Target, a PepSY domain-containing protein from Amaricoccus: MRIVPLAFAATLTALPAAAQNLPPANSLPLSEVVAKVEKTQPVRVFTEIEWEDDGYWDFDFINTDNRRARIRIDPFSGEPWSRRR

Starting binder, a nanobody (VHH): EVQLVESGGGLVQAGGSLRLSCAASGFTVSDNSMTWYRQAPGKEREWVAAILPNGKTSYADSVKGRFTISRDNSKNTVYLQMNSLKPEDTAVYYCNVEVEEYGGLYLDYWGQGTQVTVSS

Predicted starting complex, target first:
């Protein structure tokens, strides 16, 4: 069970109060990023997808072992994000 | 193997105090955000307090001024000091951490919880 602060799910047309905090225009579409995460991680169900101020997608999911997991994703490559990349 | 073991719960009269401990192994407490949650019967699990790697703390409004989260890095242990306890603080208290397994991938770990019961 997830007990985390509620975050807005990113939508194609949604413009939240922090509009200057959007994914860069030249980044991959979210649908493509989701597809890449599903191919590389044992995702049973996504529980939250959030754009973070530090410049990455944050995917919360339940894996196929029924454990909570979270992965940070580079919006340009769709690969795992780290601060030093 | 990551493990979290909570202890220090019990029965206490309203106005009393308890100190909860969360003994951690398999990761370094000071490198991770450590969080306390609680769950009362019939309610959703509720965020209570957090301590970040840089030492900054944050609290739910319902516990501010009464609860203090802290850690002892030499014992790899997180504490929740609970003062001025109220019957509505009655719950199972859980320690939680998200630990990075690979670059960018975090797994969520929970202790089994410790019961706190506050009688009026």
């Amino acid at each position: 069970m997830r007990i985390v602060p509620l975050a807005f799910a990113a939508t194609l047309t949604a413009l939240p109060a922090a509009a200057q905090n959007l994914p860069p225009a030249n980044s991959l579409p979210l649908s493509e990023v989701v597809a890449k995460v599903e191919k590389t991680q044992p995702v049973r169900v996504f529980t939250e997808i959030e754009w973070e101020d530090d410049g990455y997608w944050d995917f919360d999911f339940i894996n196929t072992d029924n454990r909570r997991a979270r992965i940070r994703i580079d919006p340009f490559s769709g690969e795992p994000w780290s601060r030093r990349r | 193997e990551v493990q979290l073991v909570e202890s220090g719960g019990g029965l206490v009269q309203a106005g009393g105090s308890l100190r909860l401990s969360c003994a951690a192994s398999g990761f370094t407490v000071s490198d991770n955000s450590m969080t306390w949650y609680r769950q009362a019967p019939g309610k959703e699990r509720e965020w209570v307090a957090a301590i970040l790697p840089n030492g900054k703390t944050s609290y739910a409004d319902s516990v501010k001024g009464r609860f203090t989260i802290s850690r002892d890095n030499s014992k790899n242990t997180v504490y929740l000091q609970m003062n001025s306890l109220k019957p509505e603080d009655t719950a199972v208290y859980y320690c939680n951490v998200e630990v990075e397994e690979y670059g960018g991938l975090y797994l969520d770990y929970w202790g089994q919880g410790t019961q706190v019961t506050v009688s009026s």

The site centred on an arginine-rich strand of the target, Arg67 to Arg72. The binder's CDR3 lay alongside it, with Gly104, Tyr106 and Asp108 making backbone hydrogen bonds to target Arg72, Arg70 and Arg68, respectively. Residues are numbered sequentially along each chain, not by an antibody scheme. All structures and outcomes were computed, and no affinity was measured. Each mutant was made from, and compared with, the best design so far, called the incumbent.

The first mutant had glutamine in place of binder Tyr106, whose ring packed against target Arg70 and Arg72. The mutation was expected to lower affinity and was dropped. No reliable pose emerged, perhaps because glutamine lacks a broad ring for the arginines to lie against.

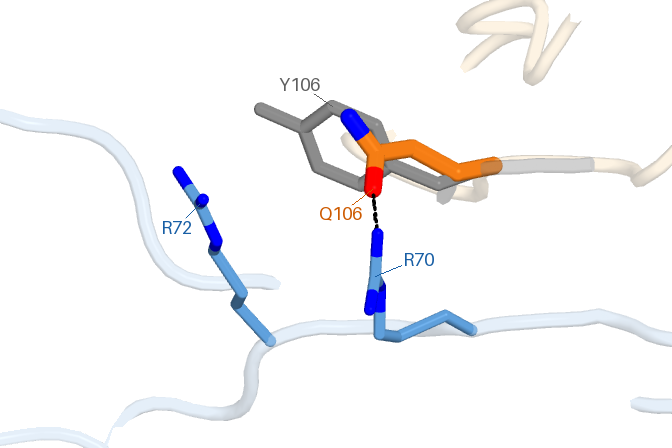
Glutamine in place of Tyr106 near target Arg70 and Arg72, with the old side chain gray, the new one orange and target residues blue. The close-ups each come from a single predicted structure, whose polar contacts are dashed; the description keeps to bonds found in a majority of the models.

The next combined phenylalanine in place of Tyr106 with proline in place of binder Gly103, which grazed target Pro80. Given both mutations, predicted binding improved, and this mutant became the incumbent. Phe106 kept the tyrosine's contacts, suggesting that the hydroxyl was dispensable, while Pro103 brushed Pro80 and Ser82. Proline may have stiffened the loop, but neither mutation was tested alone.

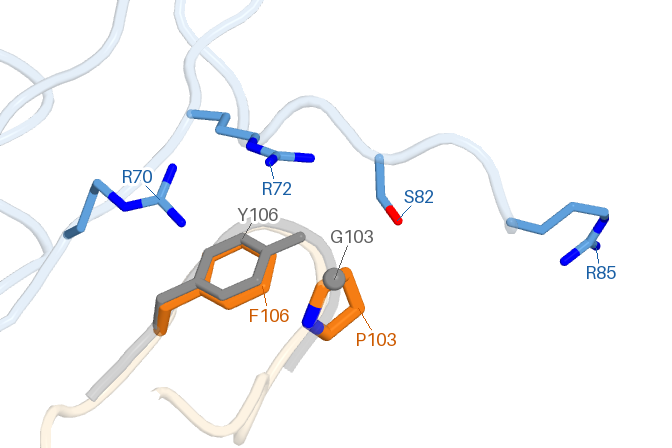
Phenylalanine in place of Tyr106 and proline in place of Gly103, with target Arg70, Arg72, Ser82 and Arg85.

Tryptophan was put in place of binder Glu98, which formed a salt bridge with target Arg70. This variant was predicted to keep roughly the incumbent's affinity and was not retained. Trp98 packed against Arg68, Ala69 and Arg70, while binder Phe106 lost its packing on Arg70. The gains and losses may have cancelled.

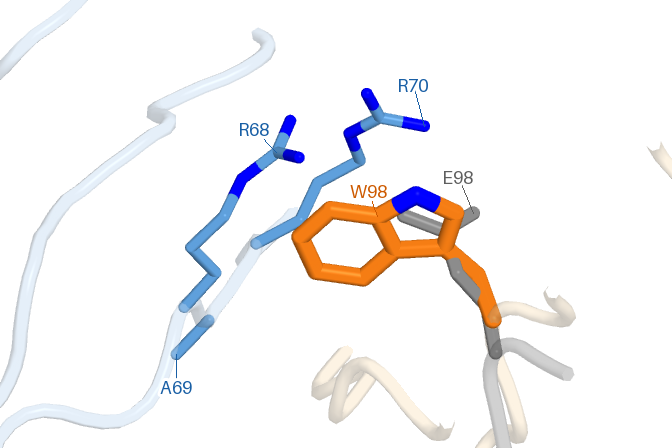
Tryptophan in place of Glu98, with target Arg68, Ala69 and Arg70.

Another mutant paired leucine in place of binder Gly104, backbone-bonded to target Arg72, with valine in place of Phe106, which lay against Arg70 and Arg72. Modelled binding came out far weaker than for the incumbent, and no dependable pose was found. Removing the ring, crowding position 104, or both could have been responsible.

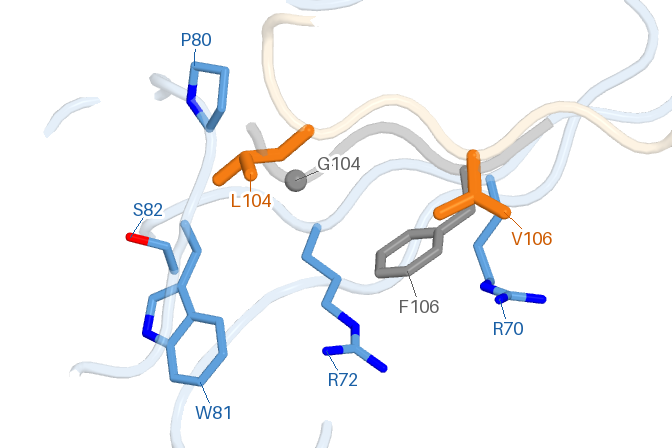
Leucine in place of Gly104 and valine in place of Phe106, with target Arg70, Arg72 and Pro80 to Ser82.

Methionine in place of Gly104 altered only that backbone partner of target Arg72. Predicted affinity stayed about level, so glycine remained. Met104 preserved the hydrogen bond and packed against Arg72 and Trp81, and binder Leu107 gained contact with target Arg67. A flexible, unbranched side chain evidently fitted, though without net benefit.

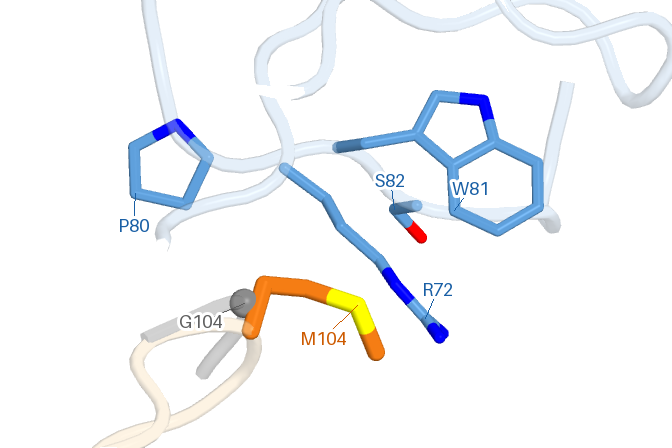
Methionine in place of Gly104, with target Arg72, Pro80, Trp81 and Ser82.

Valine was then put in place of the same glycine, beside target Arg72. Computed binding went down sharply, and the mutation was discarded. The complex had no trustworthy pose. Unlike methionine, valine branches right next to the backbone, which may have hindered the loop shape needed to pair with Arg72.

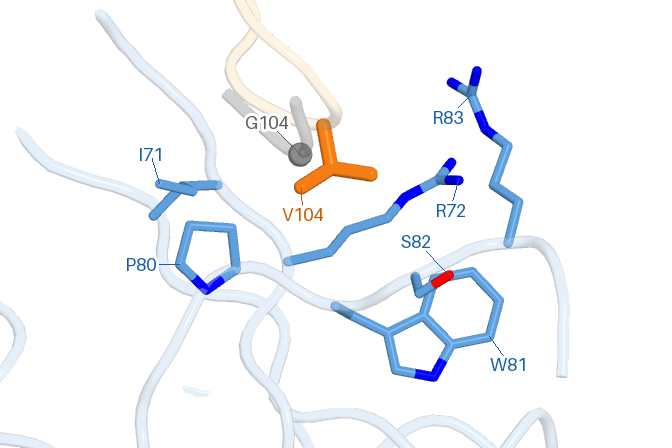
Valine in place of Gly104, with target Ile71, Arg72 and Pro80 to Arg83.

In the binder's CDR2, isoleucine was put in place of Lys56, which had no consistent contact with the target. The mutation was expected to leave affinity essentially intact and was not kept. Ile56 also stayed clear of the target, which probably explained the indifference.

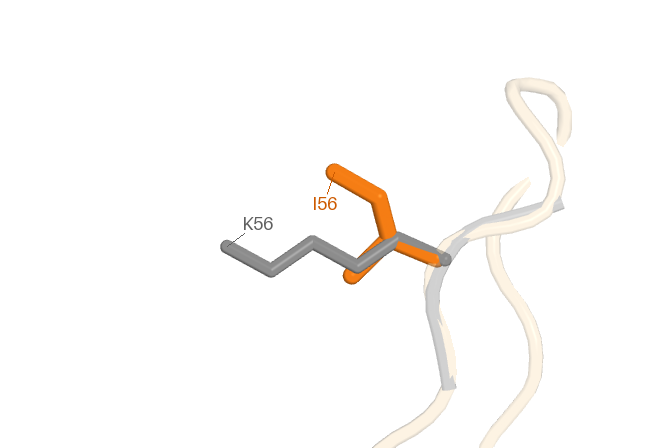
Isoleucine in place of Lys56, with the old binder laid onto the new pose and no target residue close enough to draw.

Aspartate in place of binder Glu98 shortened the salt-bridge partner of target Arg70. Predicted binding was practically unaltered, and the incumbent stood. Asp98 still made the bridge, so either acid appeared able to reach the arginine.

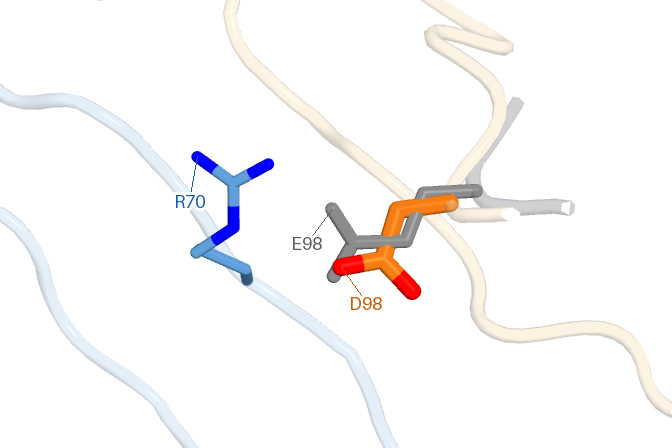
Aspartate in place of Glu98, with target Arg70.

Isoleucine was put in place of binder Leu107, which rested on target Ala69. This variant was predicted to gain affinity and became the incumbent. Ile107 packed against both Ala69 and Arg67, although binder Asp108 lost a hydrogen bond to Arg67 involving the backbone. Isoleucine's preference for strand conformations, together with its wider packing, may have suited this extended stretch.

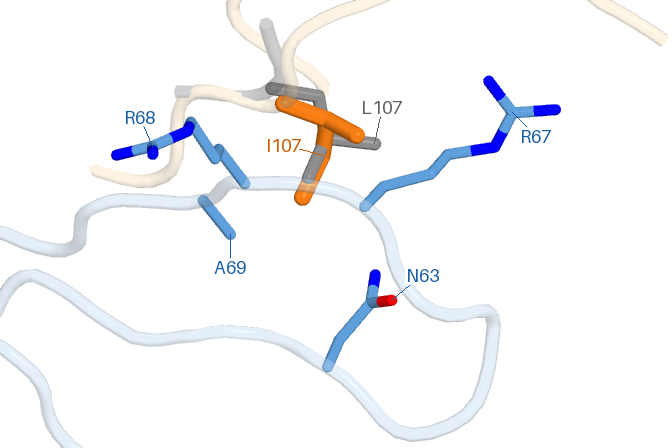
Isoleucine in place of Leu107, with target Asn63 and Arg67 to Ala69.

The following mutant had lysine in place of binder Tyr109, which lay against target Arg67. With lysine, modelled binding came out much weaker, and tyrosine was kept. Lys109 brought a positive charge close to Arg67, so the mutation probably both removed useful ring packing and added repulsion.

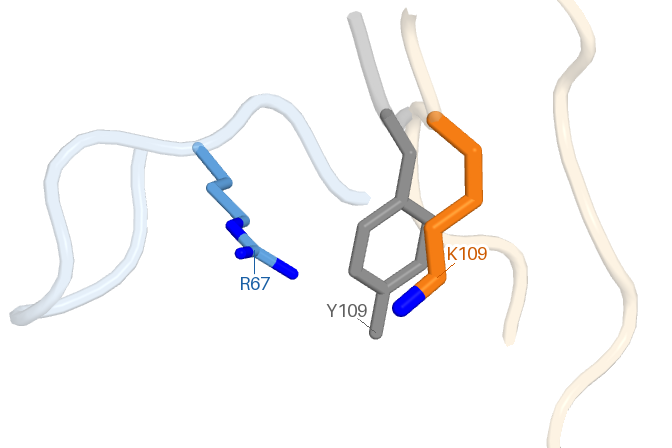
Lysine in place of Tyr109, with target Arg67.

Glutamate was put in place of binder Ile107, which packed against target Arg67 and Ala69. Affinity was predicted to decrease, so isoleucine stayed. Glu107 packed against Arg67 and formed a salt bridge with it, but no longer touched Ala69. The charge pair apparently could not make up for the loss of a hydrophobic side chain.

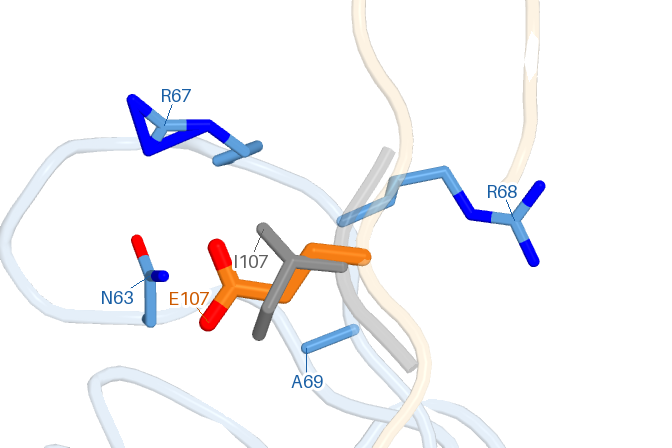
Glutamate in place of Ile107, with target Asn63 and Arg67 to Ala69.

Glutamate was also tried in place of binder Asp108, which packed against target Arg68 and shared a backbone hydrogen bond with it. Computed binding went up, and the mutation was carried forward. Glu108 made the same contacts, so these did not explain the gain. Glutamate's greater compatibility with strands may have contributed.

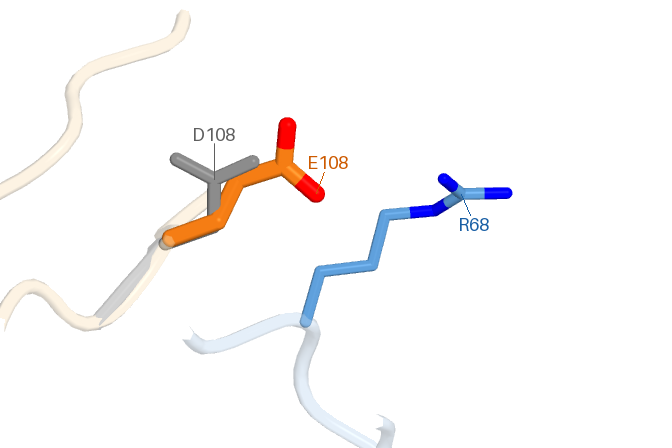
Glutamate in place of Asp108, with target Arg68.

A double mutant had aspartate in place of binder Gly104, the backbone partner of target Arg72, and threonine in place of Leu105, which packed against target Ile71. The pair was expected to lower affinity and was dropped. Yet Asp104 kept the backbone bond, added a salt bridge with Arg72, packed against it and Pro80 to Ser82, and hydrogen-bonded to Trp81 and Ser82. Thr105 still touched Ile71. The cost of burying polar groups may have outweighed the new contacts, but the two mutations could not be separated.

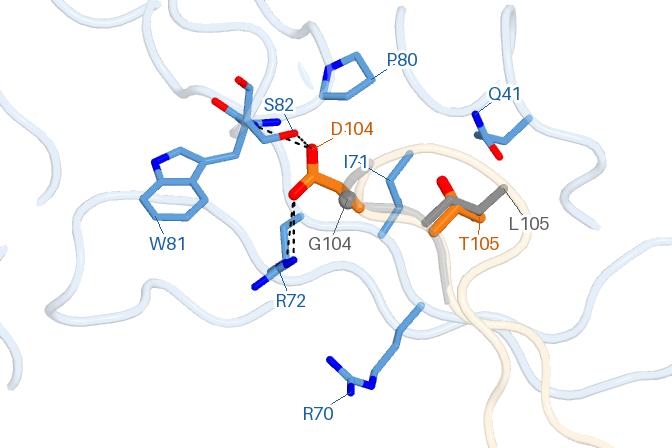
Aspartate in place of Gly104 and threonine in place of Leu105, with target Gln41, Arg70 to Arg72 and Pro80 to Ser82.

Isoleucine in place of binder Leu105, on target Ile71, was combined with aspartate in place of Tyr109, on target Arg67. Given these mutations, predicted binding was greatly diminished, and neither was kept. Ile105 still packed against Ile71 and Asp109 formed a salt bridge with Arg67, but binder Ile107 lost contact with that arginine. Together with the lysine mutant, this suggested that the ring at 109 mattered more than charge, although Ile105 may have shared the blame.

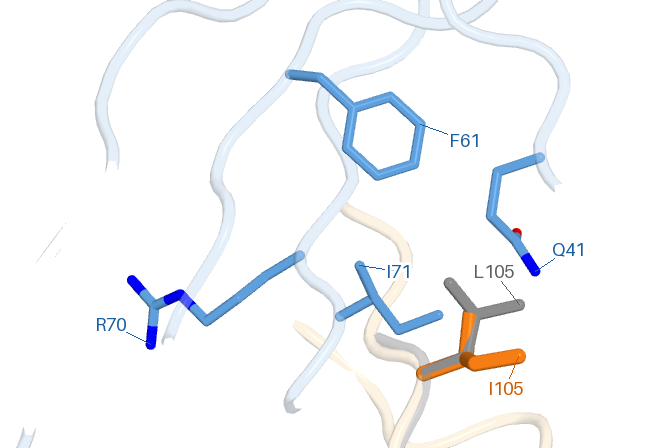
Isoleucine in place of Leu105, with target Gln41, Phe61, Arg70 and Ile71.

Methionine in place of binder Phe106, which contacted target Arg70 and Arg72, was paired with tyrosine in place of Glu108, which contacted Arg68. This variant was predicted to lose a great deal of affinity and was discarded. Both backbone bonds survived, and Tyr108 packed against Arg68 and hydrogen-bonded to Arg70, but Met106 no longer packed against Arg72. Loss of the ring at 106 and of the acid at 108 could each have contributed.

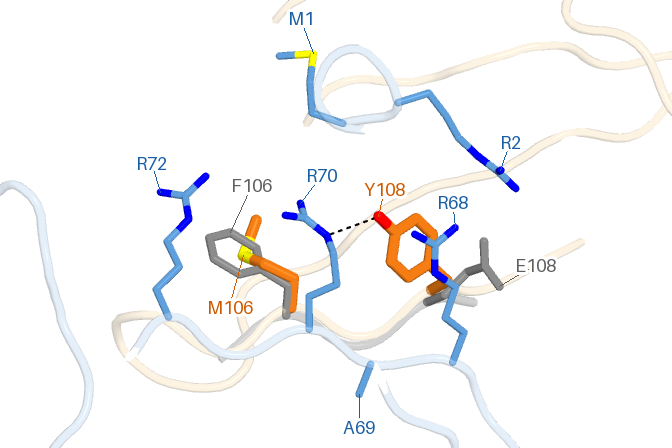
Methionine in place of Phe106 and tyrosine in place of Glu108, with target Arg68 to Arg70 and Arg72.

Valine was put in place of binder Glu101, a CDR3 residue with no lasting target contact. Modelled binding came out stronger, making this mutant the incumbent. Val101 made no steady contact either, but neighbouring Tyr102 now packed against target Pro80, while binder Ile107 lost contact with target Ala69. The benefit was probably indirect, through a shift in the loop.

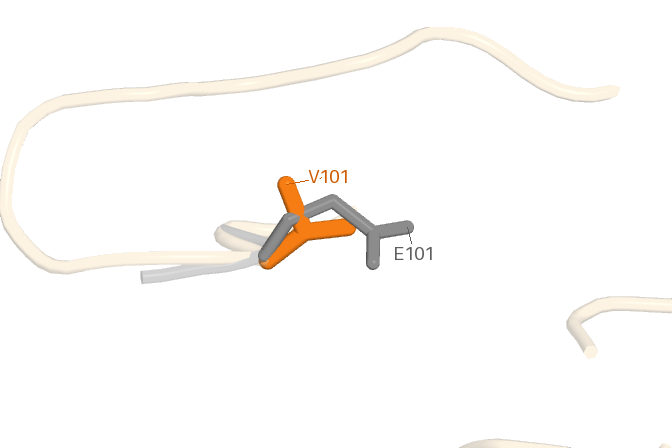
Valine in place of Glu101, with no target residue close enough to draw.

Tyrosine in place of binder Glu108, the partner of target Arg68, was then tested alone. Affinity was predicted to fall, and glutamate was retained. Tyr108 kept the backbone bond and packing, and binder Ile107 regained target Ala69, so the loss may have reflected the removal of negative charge near the arginines. The fall was smaller than with Met106 present, hinting that methionine had also been costly, though the incumbent had changed in between.

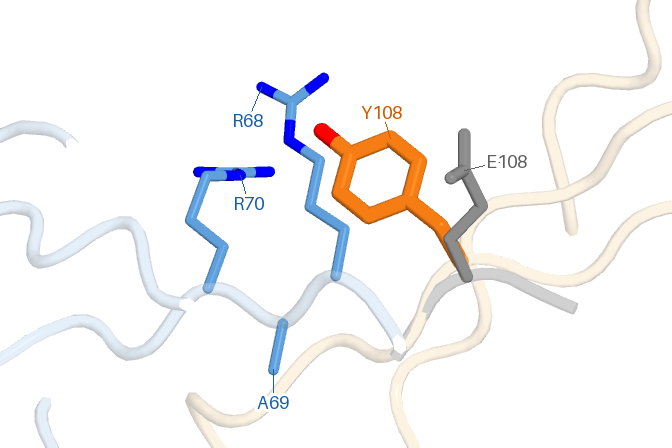
Tyrosine in place of Glu108, with target Arg68, Ala69 and Arg70.

Glycine was put in place of binder Leu105, which by then packed against target Gln41 and Ile71. Computed binding went down, and leucine stayed. Gly105 only grazed Arg70 and Ile71, while binder Tyr102 left target Pro80 to pack against Ile71 and hydrogen-bond to Gln41. The tyrosine seemed to be an incomplete substitute for leucine's hydrophobic packing.

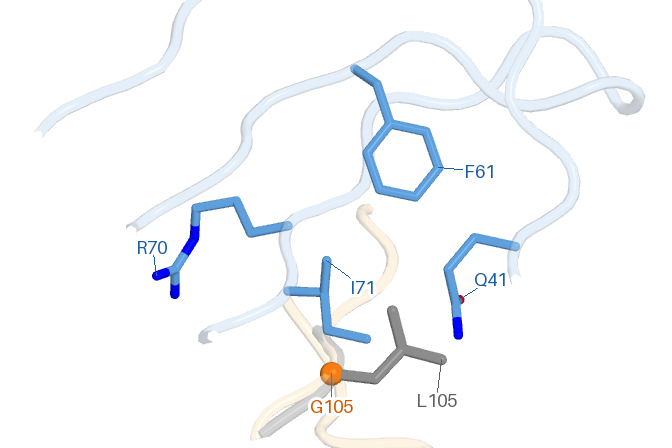
Glycine in place of Leu105, with target Gln41, Phe61, Arg70 and Ile71.

The best design overall carried Val101, Pro103, Phe106, Ile107 and Glu108. It had a confidently modelled interface and was predicted to bind far better than the starting nanobody.

Final sequence: EVQLVESGGGLVQAGGSLRLSCAASGFTVSDNSMTWYRQAPGKEREWVAAILPNGKTSYADSVKGRFTISRDNSKNTVYLQMNSLKPEDTAVYYCNVEVEVYPGLFIEYWGQGTQVTVSS

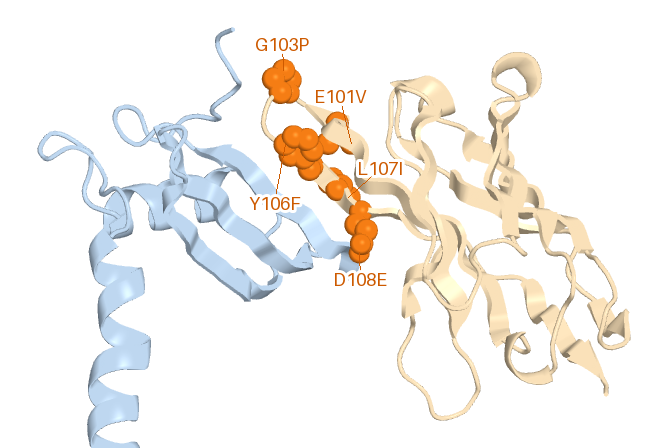
The whole final complex, with the target pale blue, the binder pale orange and side chains that differ from the start as orange spheres.

The predictions favored a CDR3 that paired with the target strand through the backbone of binder positions 104, 106 and 108 and covered it with well-fitting side chains. The preferred residues were an aromatic at 106 against target Arg70 and Arg72, tyrosine at 109 and isoleucine at 107 against Arg67, leucine at 105 against Ile71 and Gln41, and glutamate at 108 beside Arg68. Position 104 accepted glycine or methionine, and position 98, near Arg70, accepted either acid or tryptophan. Valine at 101 appeared to help indirectly, perhaps by settling Tyr102 on target Pro80, whereas proline at 103 was favored only as part of a pair.

The predictions argued against valine at 104, removal of the side chain at 105, loss of the rings at 106 or 109, tyrosine at 108 and a positive charge next to target Arg67. Although the site was rich in arginine, no mutant that introduced a new salt bridge improved predicted binding, so the models favored keeping hydrophobic and aromatic packing over trading it for charge pairs.